Designing an antibody Fv against a bacterial sensory transduction regulator

The target is a bacterial sensory transduction regulator from Cyanophyceae: MATVQNFDRSVIESYLTNRGLRFQRDDDGDFVVQFPYQEELGCEVILVFCAEGPQEDVYSVRLISNKRIPKEEWERVMSLCNDWNKEKRFPKAFLDIRITAEETLAIIVLEQHLHLKPGVHQDLFDDWTDIMVSGGFQFWMWVHKQHGL

The starting Fv, numbered sequentially along each chain: VH: EVQLQESGPSLVKPSQTLSLTCSVTGDSITRGVWSWIRKFPGNKLEYMGYIYYDGDTFYHPSLKSRISITRDTSKNQYYLQLNSVTTEDTATYYCASDSTLVWGAGTTVTVSS VL: DIVLTQSPATLSVTPGDSVSLSCRASQSAVIFLHWYQQKSHESPRLLIKYISSLDSGIPSRFSGSGSGTDFTLSINSVETEDFGMYFCQQGYHQLSTFGGGTKLEIK

Backbone model:
Amino acid sequence: MATVQNFDRSVIESYLTNRGLRFQRDDDGDFVVQFPYQEELGCEVILVFCAEGPQEDVYSVRLISNKRIPKEEWERVMSLCNDWNKEKRFPKAFLDIRITAEETLAIIVLEQHLHLKPGVHQDLFDDWTDIMVSGGFQFWMWVHKQHGL
Amino acid sequence: EVQLQESGPSLVKPSQTLSLTCSVTGDSITRGVWSWIRKFPGNKLEYMGYIYYDGDTFYHPSLKSRISITRDTSKNQYYLQLNSVTTEDTATYYCASDSTLVWGAGTTVTVSS
Amino acid sequence: DIVLTQSPATLSVTPGDSVSLSCRASQSAVIFLHWYQQKSHESPRLLIKYISSLDSGIPSRFSGSGSGTDFTLSINSVETEDFGMYFCQQGYHQLSTFGGGTKLEIK
């Protein structure tokens, strides 16, 4: 029987532990799960699970990869992300272009946020998280296998 | 193209240690996840455990007290040791790449007096 | 751990029939659900990876579908070479698990 509980990082850890996923905590207290190179995806994948916001009541799931997008591909990748967002309810996909004095970095980000100030059932949290993670992997399978990315 | 090949004895006596080697070509075991799987008579499959690219391991809880998975990165090989075997450990043993889902051909091990 | 339940345990068909095999997971496998064929005295052969992706060299009469906890392997127009055992495997949970299998046999 699921009960509503306050959202905090213990809810995230319960999900990860129940799935037996190997994770690390970064300096911000975020949960990081690394998936080594998968041939079907054409890349390595990093999942990041966060509690964000001033009161740490916004749950965020982020899926990123080690694949850097070269400038000649930016327009094509942005178009693919737009097609994905039009066809799929979640997670959202975008090309994150960061320009520093030393370099330009462009990576694809899949992410979704859930505002959990009222609390959450663990079963709901787990199901929502599974769906977001599955969607992020499906994005990479799709672009790799069908669009050669 | 990754290829995996198991090697080791086909007959082991009860109470002894089963030792198997997986030789990997076409990929480095310093990347990905490398596992051992066995198939019992009667066609049941059991995932025994794995070794990560960084040397970290995970073992099936029922085997944890007697299993060891190790590697030699210079030979691109990883190994299975199963201590204190019984006739219930008779099976075909496979090594596999979890990243590419490629399996070895398998080696049949009989545990018998 | 994640239990995979395959049904039916045995499926008797005539060559040319189309069939579907079910795999139900006790928890989500996300995308990490794979299908294998195993014939007598042979090693398992990967058919479908990541729910629906055919492995190289697998005939197009095989297809996979499903999501979350419910997965299906379909064979369109069974051929005599298709008889044997079929297993599903999940790889999302740290302890990977296999289903008990479905035997596809000639009627």

All structures and binding outcomes here come from calculation, not experiment.

Trial 1. The swaps are VL I31L, S53G and Y92E. I31 rests on target F137 and M141, S53 hydrogen-bonds to target E40, and Y92 hydrogen-bonds to target Y15 while lying against L21, F35 and V133. Predicted binding is greatly reduced, so the starting design remains the reference. The variant cannot be placed reliably. A carboxylate in the hydrophobic site of Y92 is a plausible cause, though the swaps are not separated.

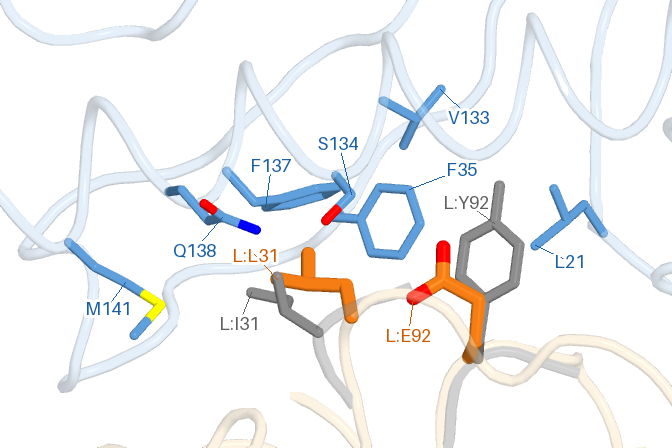
VL Y92E and I31L laid onto the earlier pose, with old side chains gray, new ones orange, and target residues including L21, F35, V133 and F137 blue. Throughout, dashed lines are the polar contacts of just the one model drawn; a bond that most other predictions lack is treated as absent in the text.

Trial 2. VL S53N replaces the CDR-L2 serine that hydrogen-bonds to target E40. The calculation favors it, and it becomes the reference. Asparagine keeps the hydrogen bond and also packs against the glutamate, so its extra reach probably makes for a snugger polar contact.

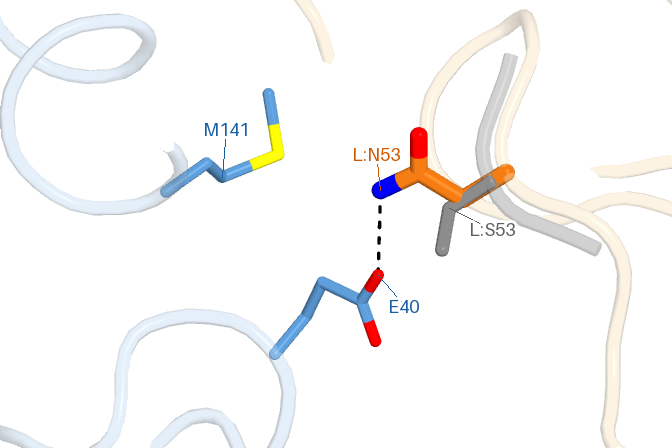
VL S53N beside target E40 and M141.

Trial 3. VH D98H is paired with VL Y50R. D98, in CDR-H3, only grazes target Q38, whereas Y50, in CDR-L2, hydrogen-bonds to it and lies against target E40 and M141. Predicted affinity is far lower, and both swaps are dropped. No dependable pose emerges. Arginine might seem a good partner for the glutamate, but it may be a poor substitute for a ring against methionine, and the VH swap could also contribute.

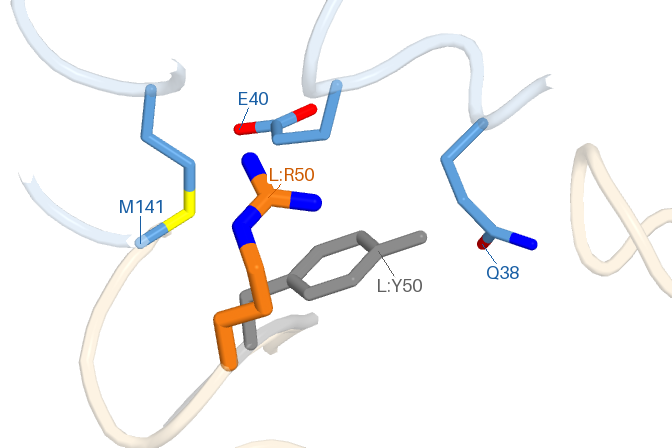
VL Y50R laid onto the earlier pose, with target Q38, E40 and M141.

Trial 4. VL V30F enlarges a CDR-L1 valine that sits against V133 and S134 on a target helix. The swap is predicted to be strongly deleterious, and the reference stands. There is no trustworthy pose to inspect, but a rigid phenyl ring is probably too bulky this close to the helix.

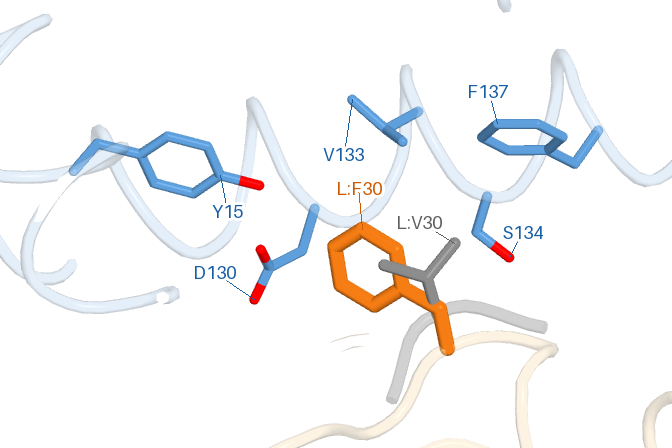
VL V30F with target Y15, D130, V133, S134 and F137.

Trial 5. VH D56Y replaces a CDR-H2 aspartate that forms a salt bridge with target R22, and VL Y50F removes the hydroxyl from the tyrosine bonded to target Q38. Predicted binding is improved, and both swaps enter the reference. Y56 now lies against target R22, while F50 stays on target E40 and M141 without the hydrogen bond. VL I31 loses touch with that methionine. The gain could come from the pairing of ring and arginine, from no longer burying a hydroxyl, or both.

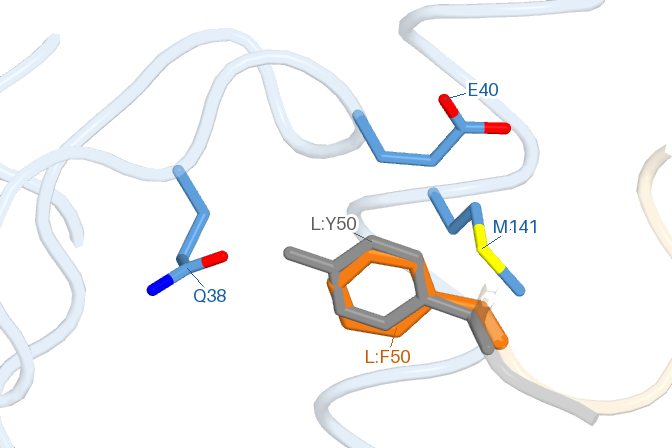
VL Y50F among target Q38, E40 and M141.

Trial 6. VL V30F is tried on the updated reference, where the valine still touches target V133 and S134. The calculation again strongly disfavors it, and it is discarded. The complex once more lacks a reliable pose, consistent with a local size limit that swaps elsewhere do not relieve.

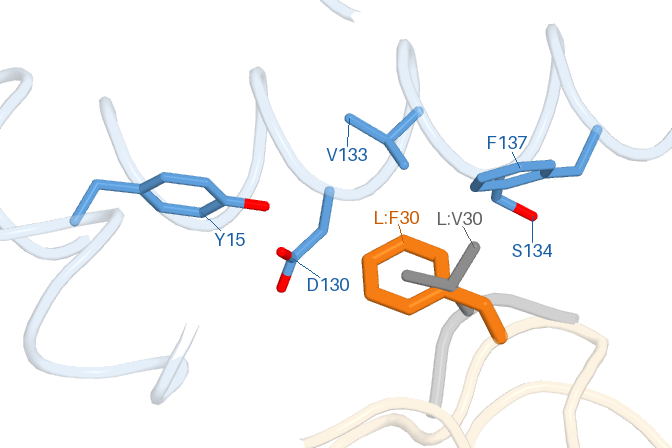
VL V30F near target D130, V133, S134 and F137.

Trial 7. VH V33A shortens a CDR-H1 contact with target P36, and VL Y92W enlarges the CDR-L3 tyrosine that meets target Y15, L21, F35 and V133. Predicted affinity is much lower, and neither swap is kept. A33 makes no lasting contact, and VH S99 stops packing against target Y37. W92 loses the hydrogen bond but keeps the hydrophobic partners and adds target F137, while VL I31 regains target M141. A looser hold on the target's P36 loop may be responsible, although neither swap is tested alone.

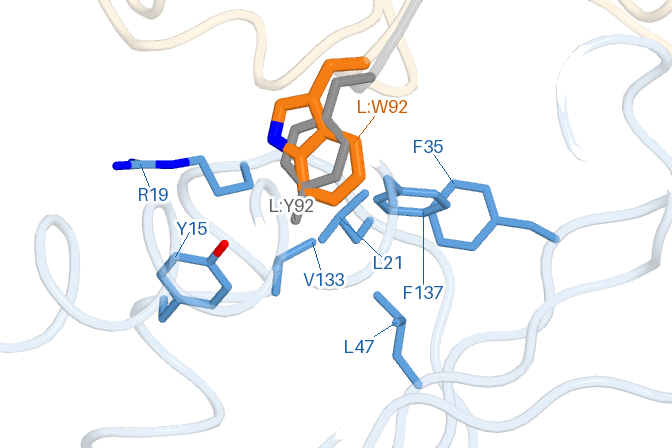
VL Y92W with target Y15, L21, F35, V133 and F137.

Trial 8. VL V30I comes with VL Y92D. V30 touches target V133 and S134, and Y92 covers target L21, F35 and V133 while bonding to Y15. Predicted binding is sharply reduced, leaving the reference as it is. The variant has no convincing placement. As in trial 1, the likely problem is an acid where a ring covered nonpolar surface.

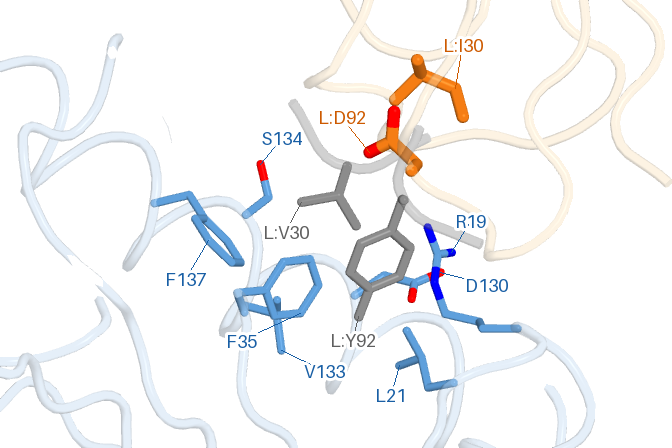
VL Y92D and V30I facing target L21, F35, V133 and S134.

Trial 9. This trial combines VH D98S with VL F50H and H93Y. D98 brushes target Q38, F50 lies on target E40 and M141, and H93 rests against target R19 and hydrogen-bonds to its backbone. The set is heavily disfavored by the calculation and is not carried forward. S98 has no stable contact, H50 hydrogen-bonds to target Q38 and E40 but leaves M141, and Y93 hydrogen-bonds to target R19. Although VL I31 picks up the methionine, VH R31, V33 and Y52 lose their packing at target P36 or Y37. The new polar bonds apparently do not repay the lost packing.

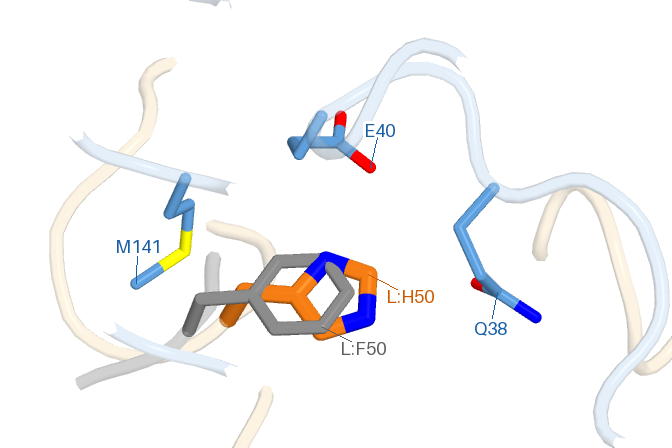
VL F50H with target Q38, E40 and M141.

Trial 10. VL F32I replaces the CDR-L1 ring lying against target F35 and F137. Predicted affinity is lower, so the phenylalanine stays. Isoleucine touches the same partners, and VL K49 now sits near the like charge of target K145. Those target rings probably prefer an aromatic neighbor, and repulsion between the lysines may add to the cost.

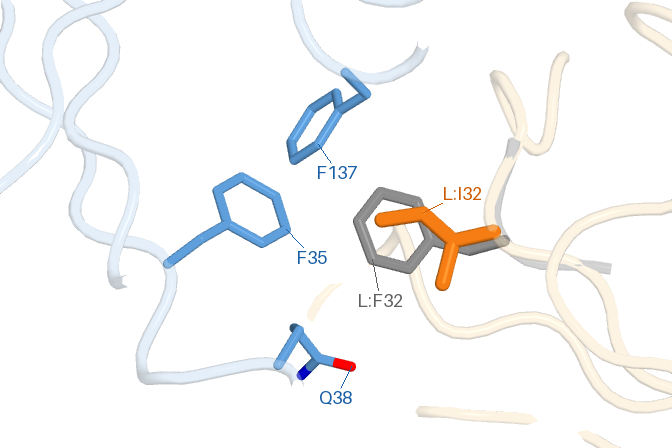
VL F32I beside target F35, Q38 and F137.

Trial 11. VL V30I, now alone, adds a carbon to the valine on target V133 and S134. Predicted binding is essentially unchanged, and the reference keeps valine. Isoleucine also reaches target D130 and F137, and VL Q27 gains a hydrogen bond to the backbone of target N18. Why these bring no benefit is unclear, but the tolerance points to Y92D as the main liability in trial 8.

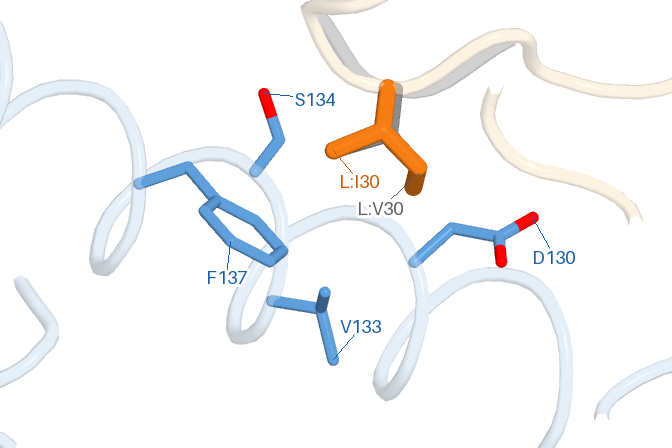
VL V30I against target D130, V133, S134 and F137.

Trial 12. VH S99G accompanies VL N53S. S99, in CDR-H3, packs against target Y37 and hydrogen-bonds to the target backbone at Y37 and E39, while N53 bonds to and rests on target E40. The pair is predicted to be deleterious and is set aside. G99 only skims the loop, and S53 keeps just the hydrogen bond. VH R31, Y52 and Y53 lose contacts at target P36 or Y37, although VL gains some at target R19 and M141. Undoing trial 2 probably costs something, and glycine may loosen CDR-H3.

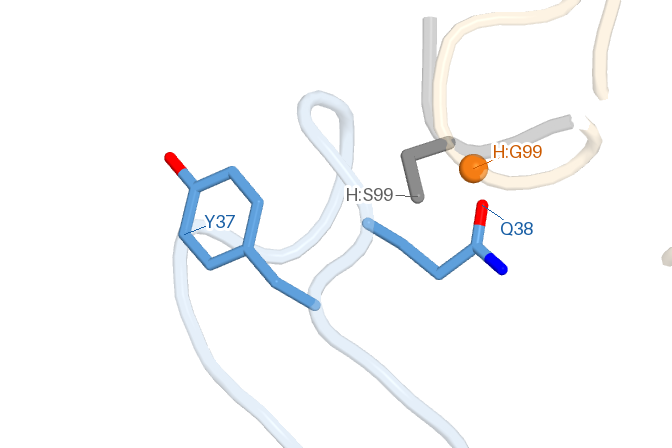
VH S99G next to target Y37 and Q38.

Trial 13. The swaps are VH S99V, VL Y92W and VL L95P. S99 holds target Y37 and E39, Y92 meets target Y15, L21, F35 and V133, and L95, in CDR-L3, has no persistent contact. Predicted affinity is higher, and all three join the reference. V99 trades the serine's contacts for target P36, which VH V33 and Y52 release, and VH R31 leaves target Y37. W92 keeps the hydrophobic contacts without the hydrogen bond, and P95 has no steady partner. VL I31 regains target M141, VL K49 hydrogen-bonds to target Q38, and VL Q94 pairs its backbone with that of target R19. Proline may shape CDR-L3, and valine may supply packing that trial 7 lacks, but no single swap can take the credit.

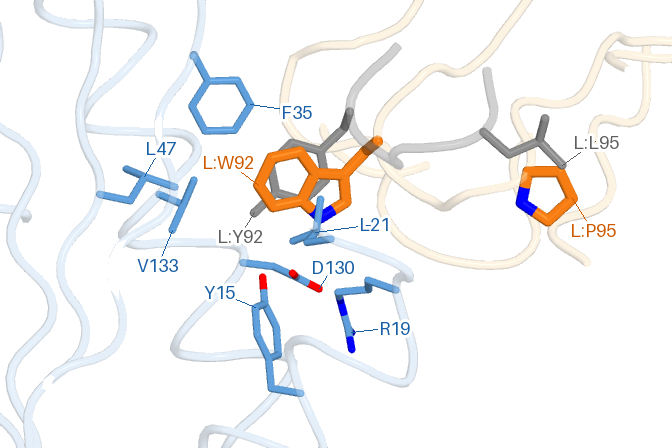
VL Y92W and L95P with target Y15, R19, L21, F35 and V133.

Trial 14. VL F50Y restores the hydroxyl on a ring that now contacts target Q38, E40 and M141. Predicted binding is reduced, and the reference retains phenylalanine. Tyrosine keeps those contacts and hydrogen-bonds to target Q38, while VL W92 gains target R19. Stripping water from the hydroxyl may cost more than the bond returns, which suggests that Y50F contributes in trial 5.

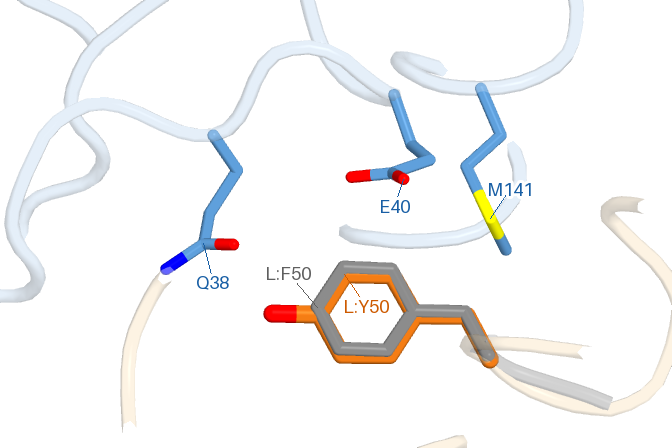
VL F50Y beside target Q38, E40 and M141.

Trial 15. VL F50L puts an aliphatic side chain in place of the same ring on target Q38, E40 and M141. The swap is predicted to be about neutral and is not adopted. Leucine lets go of the glutamine but holds the other partners, so nonpolar bulk seems to matter here more than aromaticity.

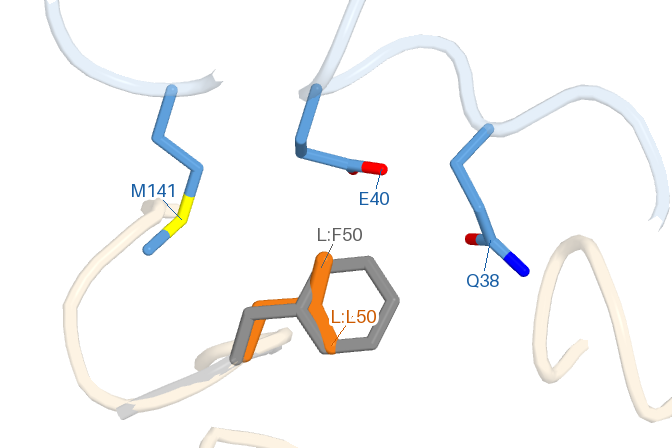
VL F50L near target Q38, E40 and M141.

The best design comes from trial 13, with predicted binding greatly improved over the start and a confidently modelled interface. It carries VH D56Y and S99V with VL Y50F, S53N, Y92W and L95P: VH: EVQLQESGPSLVKPSQTLSLTCSVTGDSITRGVWSWIRKFPGNKLEYMGYIYYDGYTFYHPSLKSRISITRDTSKNQYYLQLNSVTTEDTATYYCASDVTLVWGAGTTVTVSS VL: DIVLTQSPATLSVTPGDSVSLSCRASQSAVIFLHWYQQKSHESPRLLIKFISNLDSGIPSRFSGSGSGTDFTLSINSVETEDFGMYFCQQGWHQPSTFGGGTKLEIK

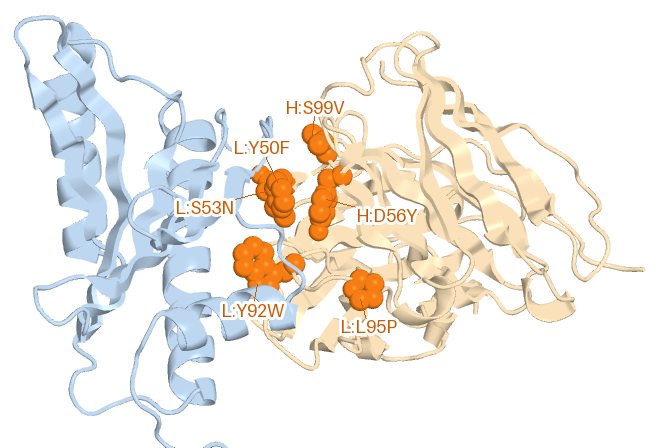
The final complex, with the target pale blue, the binder pale orange and side chains that differ from the start as orange spheres.

The predictions favor a binder whose VL covers the target's hydrophobic surface at L21, F35, V133, F137 and M141. That means a large aromatic at VL 92, phenylalanine over isoleucine at VL 32, valine or isoleucine at VL 30, and phenylalanine or leucine at VL 50. Beside target E40, which forms a salt bridge with VL K49, they prefer asparagine to serine at VL 53. VH meets target R22 with Y52, D54 and Y56, and target P36 with V99, though both VH swaps are favored only as parts of combinations. The calculations argue against a bulky ring at VL 30 and a hydroxyl at VL 50. Less directly, they disfavor acids at VL 92, arginine or histidine at VL 50, and giving up VH packing on target P36 and Y37 with nothing in its place.